# Editing a minibinder against Rhizopus hydroxyacylglutathione hydrolase

The target was hydroxyacylglutathione hydrolase from Rhizopus.

Target sequence: MIVKPVPCLQDNYAYLLLDQASKKAAVVDPVEPDNVFKALESYPDYTLSMILTTHHHYDHAGGNAKLLSKLSVPCYGGSNQVKAVTNVIKANETIRLGNIQIRALATAGHTMDHICYFAQENDDHAVFTGDW

Starting binder: LEEYGIIYKNGVLRLNEKGLEILKNAKKRKELMKKQEDKKVKRILLMLALIERLIKAVSKEEAKEAIKEYRKKLKEIQ

Predicted complex (target, then binder):
Amino acid sequence: MIVKPVPCLQDNYAYLLLDQASKKAAVVDPVEPDNVFKALESYPDYTLSMILTTHHHYDHAGGNAKLLSKLSVPCYGGSNQVKAVTNVIKANETIRLGNIQIRALATAGHTMDHICYFAQENDDHAVFTGDW
Amino acid sequence: LEEYGIIYKNGVLRLNEKGLEILKNAKKRKELMKKQEDKKVKRILLMLALIERLIKAVSKEEAKEAIKEYRKKLKEIQ
């Protein structure tokens, strides 16, 4: 799997998670969707298929509505407080991005709805920690 | 920690096969914790311990206990 950090705001990141086998992409915390779309120009054969949101604060969830105005994809988050969430994900629930398994780790502390996403493809692992 | 297959960079923790073995091995993490003076490395080791416990947790109570213990240990190294 490919993980591409996308700088956003002054000191935040969105992340592209790319499944090479299916050519599907997930985006984590797409606070500035235009920066995400710009980064996707380097991966023109990939299709953005989901949003993963670590928590409801603006510097993480603040771009969800704008991105969804351009693309109709599932928007995952830990609670209905996450802006534009369509799918609330439970602790230890798994979802798939092609060959990548994504596990939600409930890491309440920064916010009550904070999720870390643990992505796995074979022996390659990535954890998107948010503000953990 | 890079020689152990563990990289934390730009808000993403990356683990290869070696890193996953450290994630699963509490004895090895404890040994590494005792030898480390670098607070950044200590925080990463605590993150690994929390991740292992959250994956193993079968109840909300176990997950809450894991987070509570993580927060306590994090304060002790600051």
């Amino acid at each position: 799997m490919i993980v591409k950090p996308v700088p956003c705001l002054q000191d935040n990141y969105a992340y592209l998670l790319l499944d090479q086998a299916s050519k599907k992409a997930a985006v984590v915390d797409p606070v500035e969707p235009d920066n995400v779309f710009k980064a996707l120009e380097s991966y023109p054969d990939y299709t953005l298929s989901m949003i993963l949101t670590t928590h409801h604060h603006y510097d993480h969830a603040g771009g969800n509505a704008k991105l969804l105005s351009k693309l109709s994809v599932p928007c995952y988050g830990g609670s209905n407080q996450v802006k534009a969430v369509t799918n609330v994900i439970k602790a230890n629930e798994t979802i798939r991005l092609g060959n990548i398994q994504i596990r939600a780790l409930a890491t309440a502390g920064h916010t009550m709805d904070h999720i870390c996403y643990f992505a796995q493809e074979n022996d390659d692992h990535a954890v998107f920690t948010g503000d953990w | 920690l890079e020689e152990y297959g563990i990289i934390y960079k730009n808000g993403v923790l990356r683990l290869n096969e070696k890193g996953l073995e450290i994630l699963k091995n509490a004895k090895k993490r404890k040994e590494l914790m005792k030898k480390q003076e670098d607070k950044k490395v200590k925080r990463i080791l605590l993150m690994l311990a929390l991740i292992e416990r959250l994956i193993k947790a079968v109840s909300k109570e176990e997950a809450k206990e894991a987070i509570k213990e993580y927060r306590k240990k994090l304060k002790e190294i600051q």

All structures and binding changes described here were predicted by computation, not observed in an experiment.

## Round 1: L15D/Y70R

L15D/Y70R sharply lowered the binder's predicted affinity. L15, on the binder's second strand, had lain against target H125 and shared backbone hydrogen bonding with it, while Y70 in helix 4 had only grazed target W132. The edited binder could not be placed reliably on the target. A charge at position 15 may have disrupted the strand pairing, but neither edit was tested alone. The starting design remained the baseline.

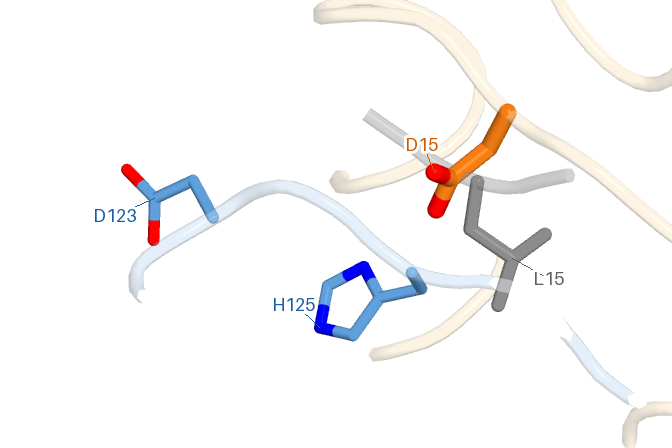
L15D beside target D123 and H125, with the old side chain in gray, the new one in orange and target residues in blue. Only one of the repeated predictions is pictured each time, with dashes for its possible hydrogen bonds; some don't hold up in repeat predictions, and the text doesn't count them.

## Round 2: N10K

In predicted binding, N10K was a step backward from the baseline. Binder loop residue N10 had touched target P5 and Y13 and hydrogen-bonded to Y13. Lysine gave up P5 and that bond, forming a salt bridge with target D11 instead. The binder shifted, and its V12 and L13 lost their packing on target V3 and V127, which probably outweighed the new charge pair. The edit was dropped.

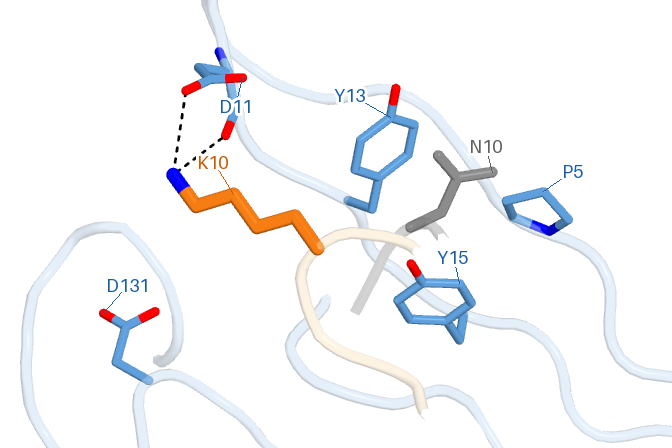
N10K with target P5, D11, Y13 and Y15.

## Round 3: I51F/R71N

Per the predictions, I51F/R71N appeared neutral. In binder helix 3, phenylalanine kept the contacts of I51 with target L105, V127 and W132 and added C116. In helix 4, asparagine lost the contact of R71 with target G109. The hydrophobic patch seemed to have room for a ring, although a gain and a loss could have cancelled. Neither edit was kept.

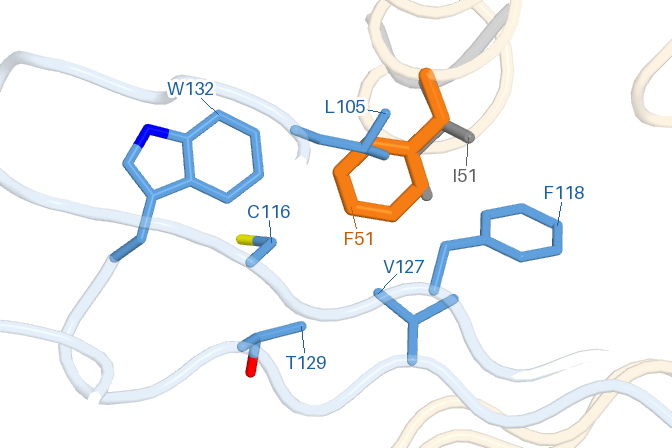
I51F among target L105, C116, V127 and W132.

## Round 4: R14H

R14H gave a binder predicted to be on par with the baseline. On the binder's second strand, R14 had rested on target V3 and A126 and formed a salt bridge with D124. Histidine retained only V3, suggesting that the salt bridge contributed little overall, as is common where water competes for charged groups. R14 stayed.

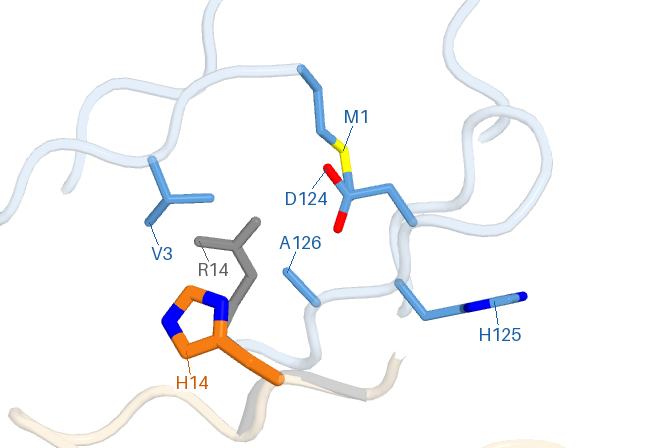
R14H near target V3, D124 and A126.

## Round 5: L15N

L15N reduced the computed affinity. Asparagine still touched target H125 and hydrogen-bonded to it, but the backbone-to-backbone bond made by leucine was gone. Binder L50 and I51 also lost contact with target W132 and V127, respectively. Despite some new contacts elsewhere, a small polar side chain apparently seated this strand less well, and the edit was discarded.

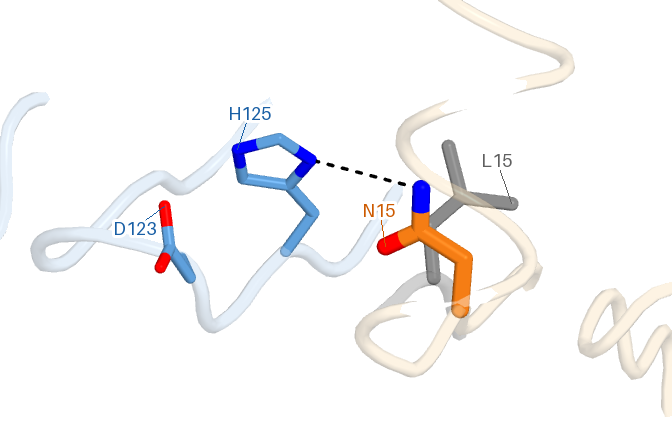
L15N next to target D123 and H125.

## Round 6: L15R/N16K

For modelled binding, L15R/N16K was a large step back from the baseline. Binder L15 had paired with target H125, whereas the adjacent loop residue N16 had only brushed target D123 and H125. No dependable bound arrangement emerged after the edits. Charge at position 15 was again a plausible cause, though N16K could have contributed. Both were dropped.

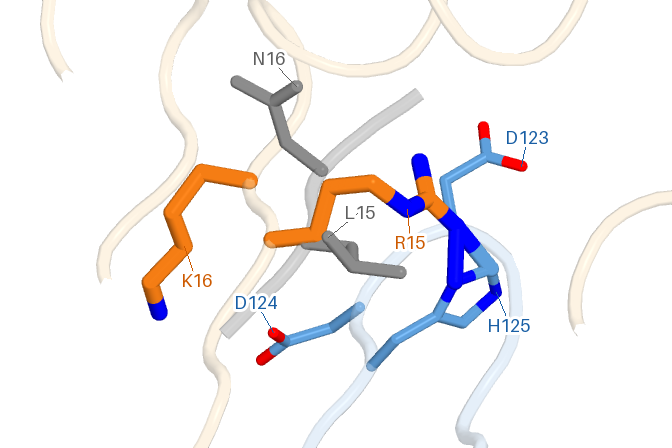
L15R/N16K with target D123, D124 and H125.

## Round 7: L54A

According to the calculation, L54A appeared to compromise binding. Like leucine, alanine at this binder helix 3 position touched target L105 and made a backbone hydrogen bond to target N92, so the contacts alone did not explain the loss. A methyl group may simply have buried less hydrophobic surface. L54 was retained.

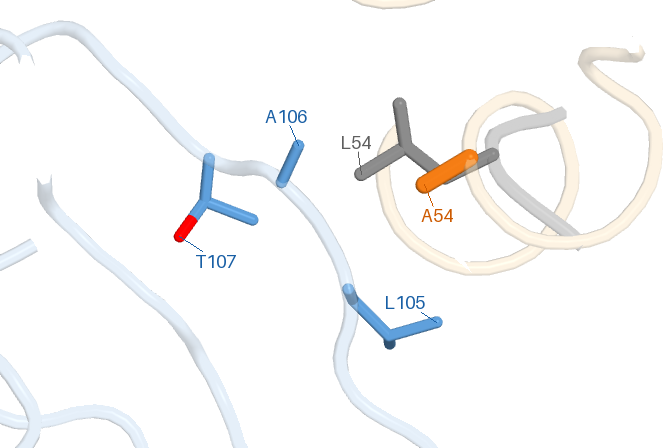
L54A facing target L105, A106 and T107.

## Round 8: N10Q

N10Q was predicted to make a much poorer binder than the baseline. Glutamine, one methylene longer than asparagine, lost the contact with target P5 and the hydrogen bond to Y13, and bonded to the backbone of target D11. As in round 2, the binder moved, and its Y8, V12 and L13 lost contacts with target T129, V3 and V127. Reaching toward D11 may have pulled the strands out of place. The baseline stood.

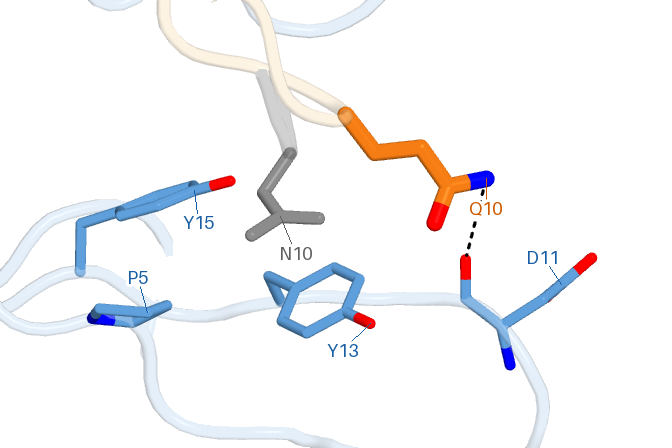
N10Q alongside target P5, D11, Y13 and Y15.

## Round 9: L15F/I55D

L15F/I55D left predicted affinity about unchanged. Binder F15 preserved the backbone pairing with target H125 and also reached target F118, consistent with this position suiting a bulky hydrophobic residue. In helix 3, D55 exchanged the packing of I55 on F118 for a salt bridge with target R103. Their separate effects were unresolved, and neither was carried forward.

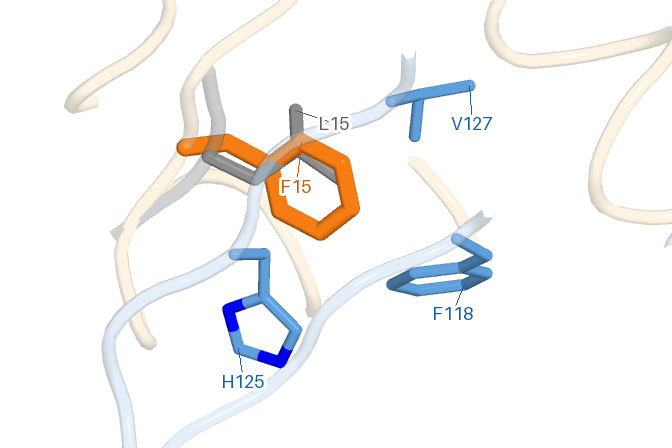
L15F with target F118, H125 and V127.

## Round 10: E17D

In computed binding, E17D was neither a gain nor a loss. Both glutamate and aspartate at this binder helix 1 position lay against target D123, putting two negative charges close together. Shortening the side chain presumably changed little about the contact or any repulsion. E17 stayed in the baseline.

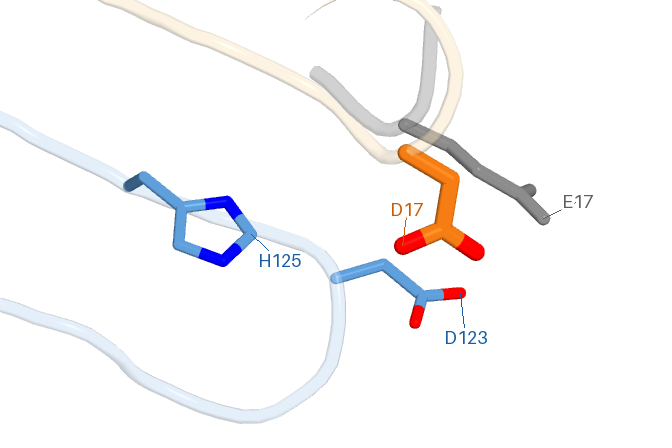
E17D near target D123 and H125.

## Round 11: L15A/L23V

Per the predictions, L15A/L23V appeared to weaken binding. Binder A15 lost the backbone pairing with target H125 and scarcely reached it, while V23 in helix 1 lost the faint contact of L23 with target F118. The binder shifted, bringing its Y8 and R43 onto target W132 but loosening its second strand. Lost bulk at position 15 was a likely, though unisolated, cause. Both edits were discarded.

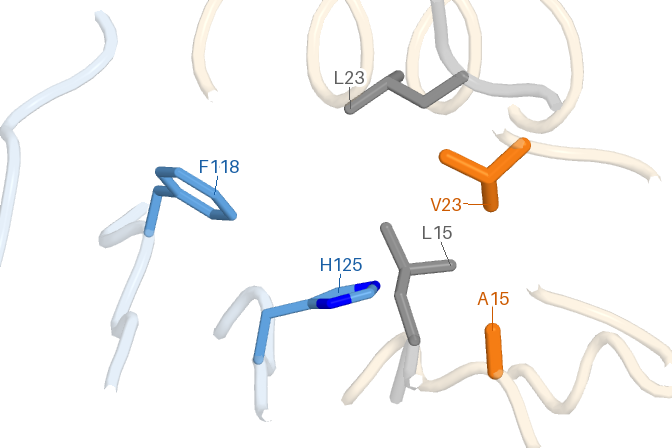
L15A/L23V beside target F118 and H125.

## Round 12: Y8F/R71K

With Y8F/R71K, the design was expected to bind about as well as the baseline. Removing the hydroxyl of Y8, on the binder's first strand, removed its hydrogen bond to target T129. Lysine only skimmed target G109, where R71 had rested. Neither contact seemed essential, and the baseline was unchanged.

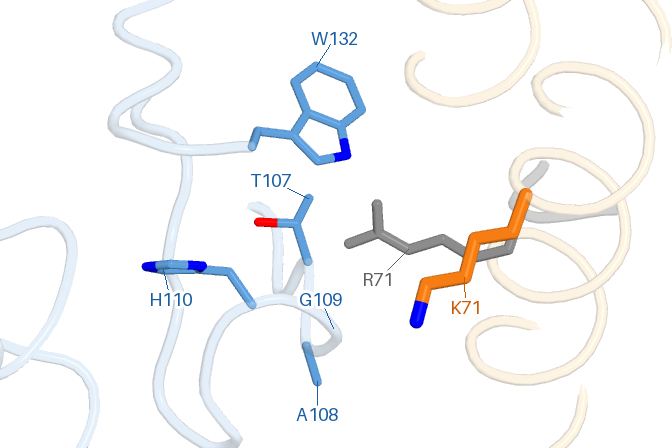
R71K with target T107, A108, G109 and W132.

## Round 13: A63R

A63R raised the predicted affinity. A63 in binder helix 4 had made no lasting contact with the target, whereas arginine reached A91 in a target loop. It formed no salt bridge with the target, so the benefit may have come from a long side chain widening the interface. The A63R design became the baseline.

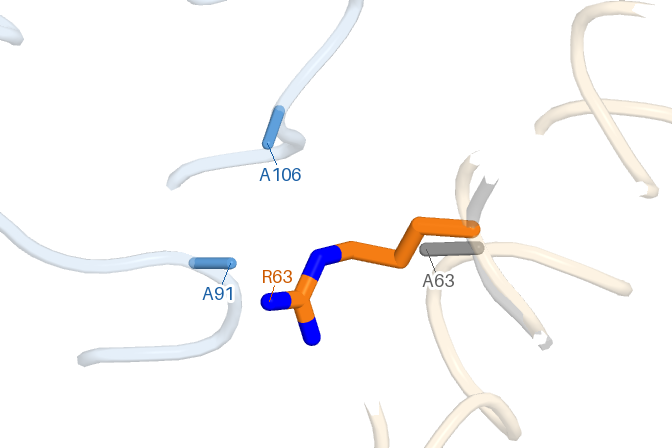
A63R near target A91 and A106.

## Round 14: I55Q/A57H

In predicted binding, I55Q/A57H fell behind the new baseline. There, binder I55 had packed against target R103 and F118, and the backbones of I55 and loop residue A57 had both hydrogen-bonded to target N92. Q55 kept only F118, and H57 had no stable contact. Losing the hold on N92 plausibly explained the decline, whichever edit caused it. Neither was kept.

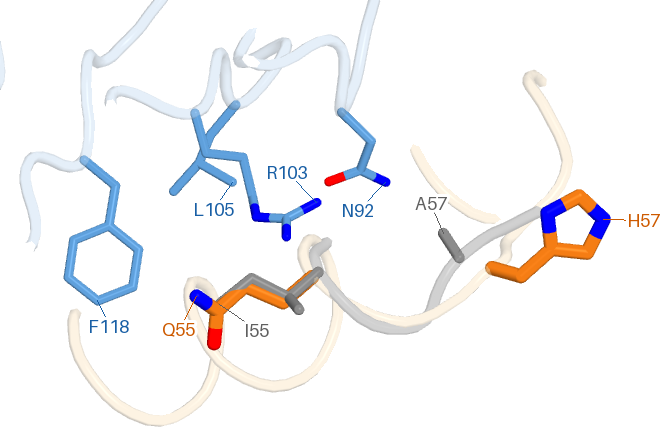
I55Q/A57H among target N92, R103, L105 and F118.

## Round 15: I67L

According to the calculation, I67L appeared neutral. Leucine in binder helix 4 rested on target T107 as isoleucine had, suggesting that the branching mattered little. Binder N10 lost its hydrogen bond to target Y13, and binder R71 its contact with target G109, at no evident cost. I67 was retained.

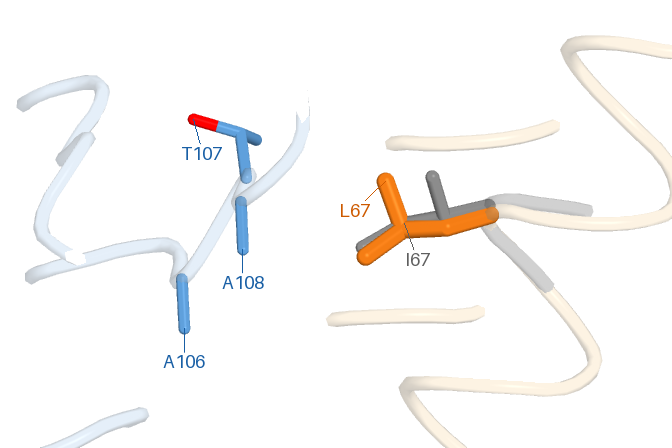
I67L facing target A106, T107 and A108.

## Round 16: L15Q/E17D

L15Q/E17D was predicted to give a far poorer binder than the baseline. Binder Q15 kept the backbone pairing with target H125 but no longer packed against it, and D17 lost a backbone bond that E17 made with target D123 in this baseline. Binder V12 and I51 also lost contact with target V3 and W132. Since E17D alone had been neutral on the earlier baseline, the polar residue at position 15 was the likelier cause. Both were dropped.

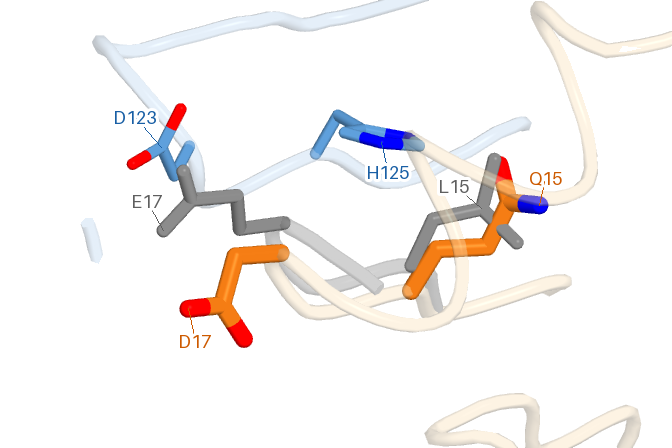
L15Q/E17D next to target D123 and H125.

## Round 17: N10K/L20Y

N10K/L20Y increased the computed affinity. In binder helix 1, L20 had touched only target H125, while the larger tyrosine also covered F118. Binder K10 lost the hydrogen bond to target Y13 but lay against P5 and Y13 and kept its backbone bond to Y15, this time without engaging D11. N10K alone had fared worse in round 2, which pointed to the added aromatic packing, but L20Y was never tested alone and the baseline had since changed. Both edits entered the baseline.

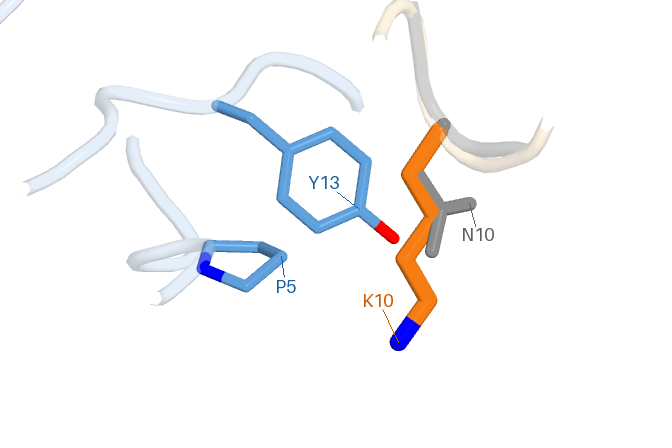
N10K beside target P5 and Y13.

## Round 18: A49G/L50R

For modelled binding, A49G/L50R was a major step backward from the baseline. Position 49 in binder helix 3 had no persistent target contact before or after, and R50 still lay on target W132 as L50 had. Farther away, binder K10, A57 and R63 lost contacts with target P5, N92 and A91. Glycine may have loosened the helix, or arginine's charge may have suited the hydrophobic patch poorly. Neither edit was kept.

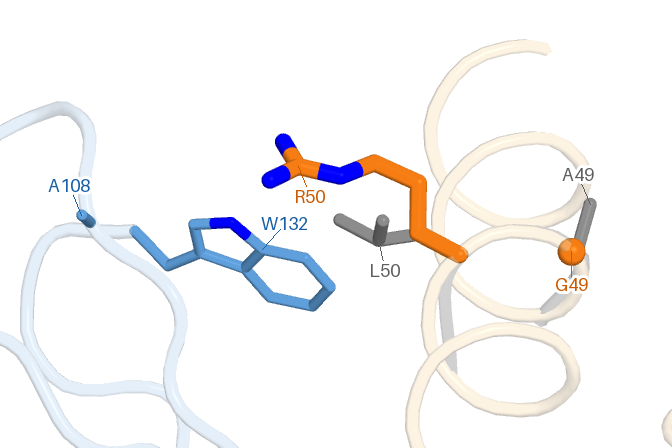
A49G/L50R with target A108 and W132.

## The final design

The best design was the round 17 baseline, carrying N10K/L20Y/A63R. It was predicted to bind far better than the starting design, with a confidently modelled interface.

Final binder: LEEYGIIYKKGVLRLNEKGYEILKNAKKRKELMKKQEDKKVKRILLMLALIERLIKAVSKEERKEAIKEYRKKLKEIQ

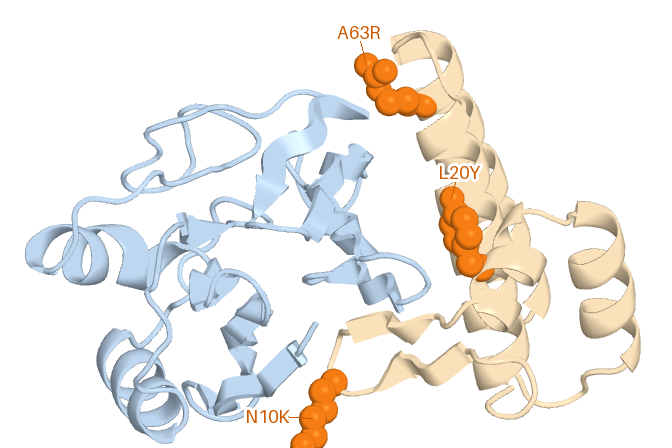
The whole final complex, with the target in pale blue, the binder in pale orange and the side chains that differ from the start as orange spheres.

## What this target wanted from a binder

The predictions favored backbone pairing of binder G11, L13 and L15 with target T129, V127 and H125, with binder V12 lying on target V3, Y15 and F128. Position 15 seemed to need a bulky hydrophobic side chain. Leucine served and phenylalanine was tolerated in a double edit, while every design with a charged, polar or tiny residue there fared worse.

They also favored a hydrophobic face on binder helix 3, where M47, L50, I51, L54 and I55 covered target W132, V127, L105 and F118, with nearby backbone bonds to target N92. Gains came with added packing around this core: a long arginine at binder position 63 reaching target A91 and, together with K10, an aromatic residue at 20 spanning target F118 and H125. Binder positions 8, 14, 17, 67 and 71 appeared tolerant of the replacements tried.

The changes to avoid were shrinking L54, the pairs I55Q/A57H and A49G/L50R, and lengthening position 10 in ways that drew it toward target D11 and away from P5. Overall, the predictions favored intact strand pairing and broad packing over additional salt bridges.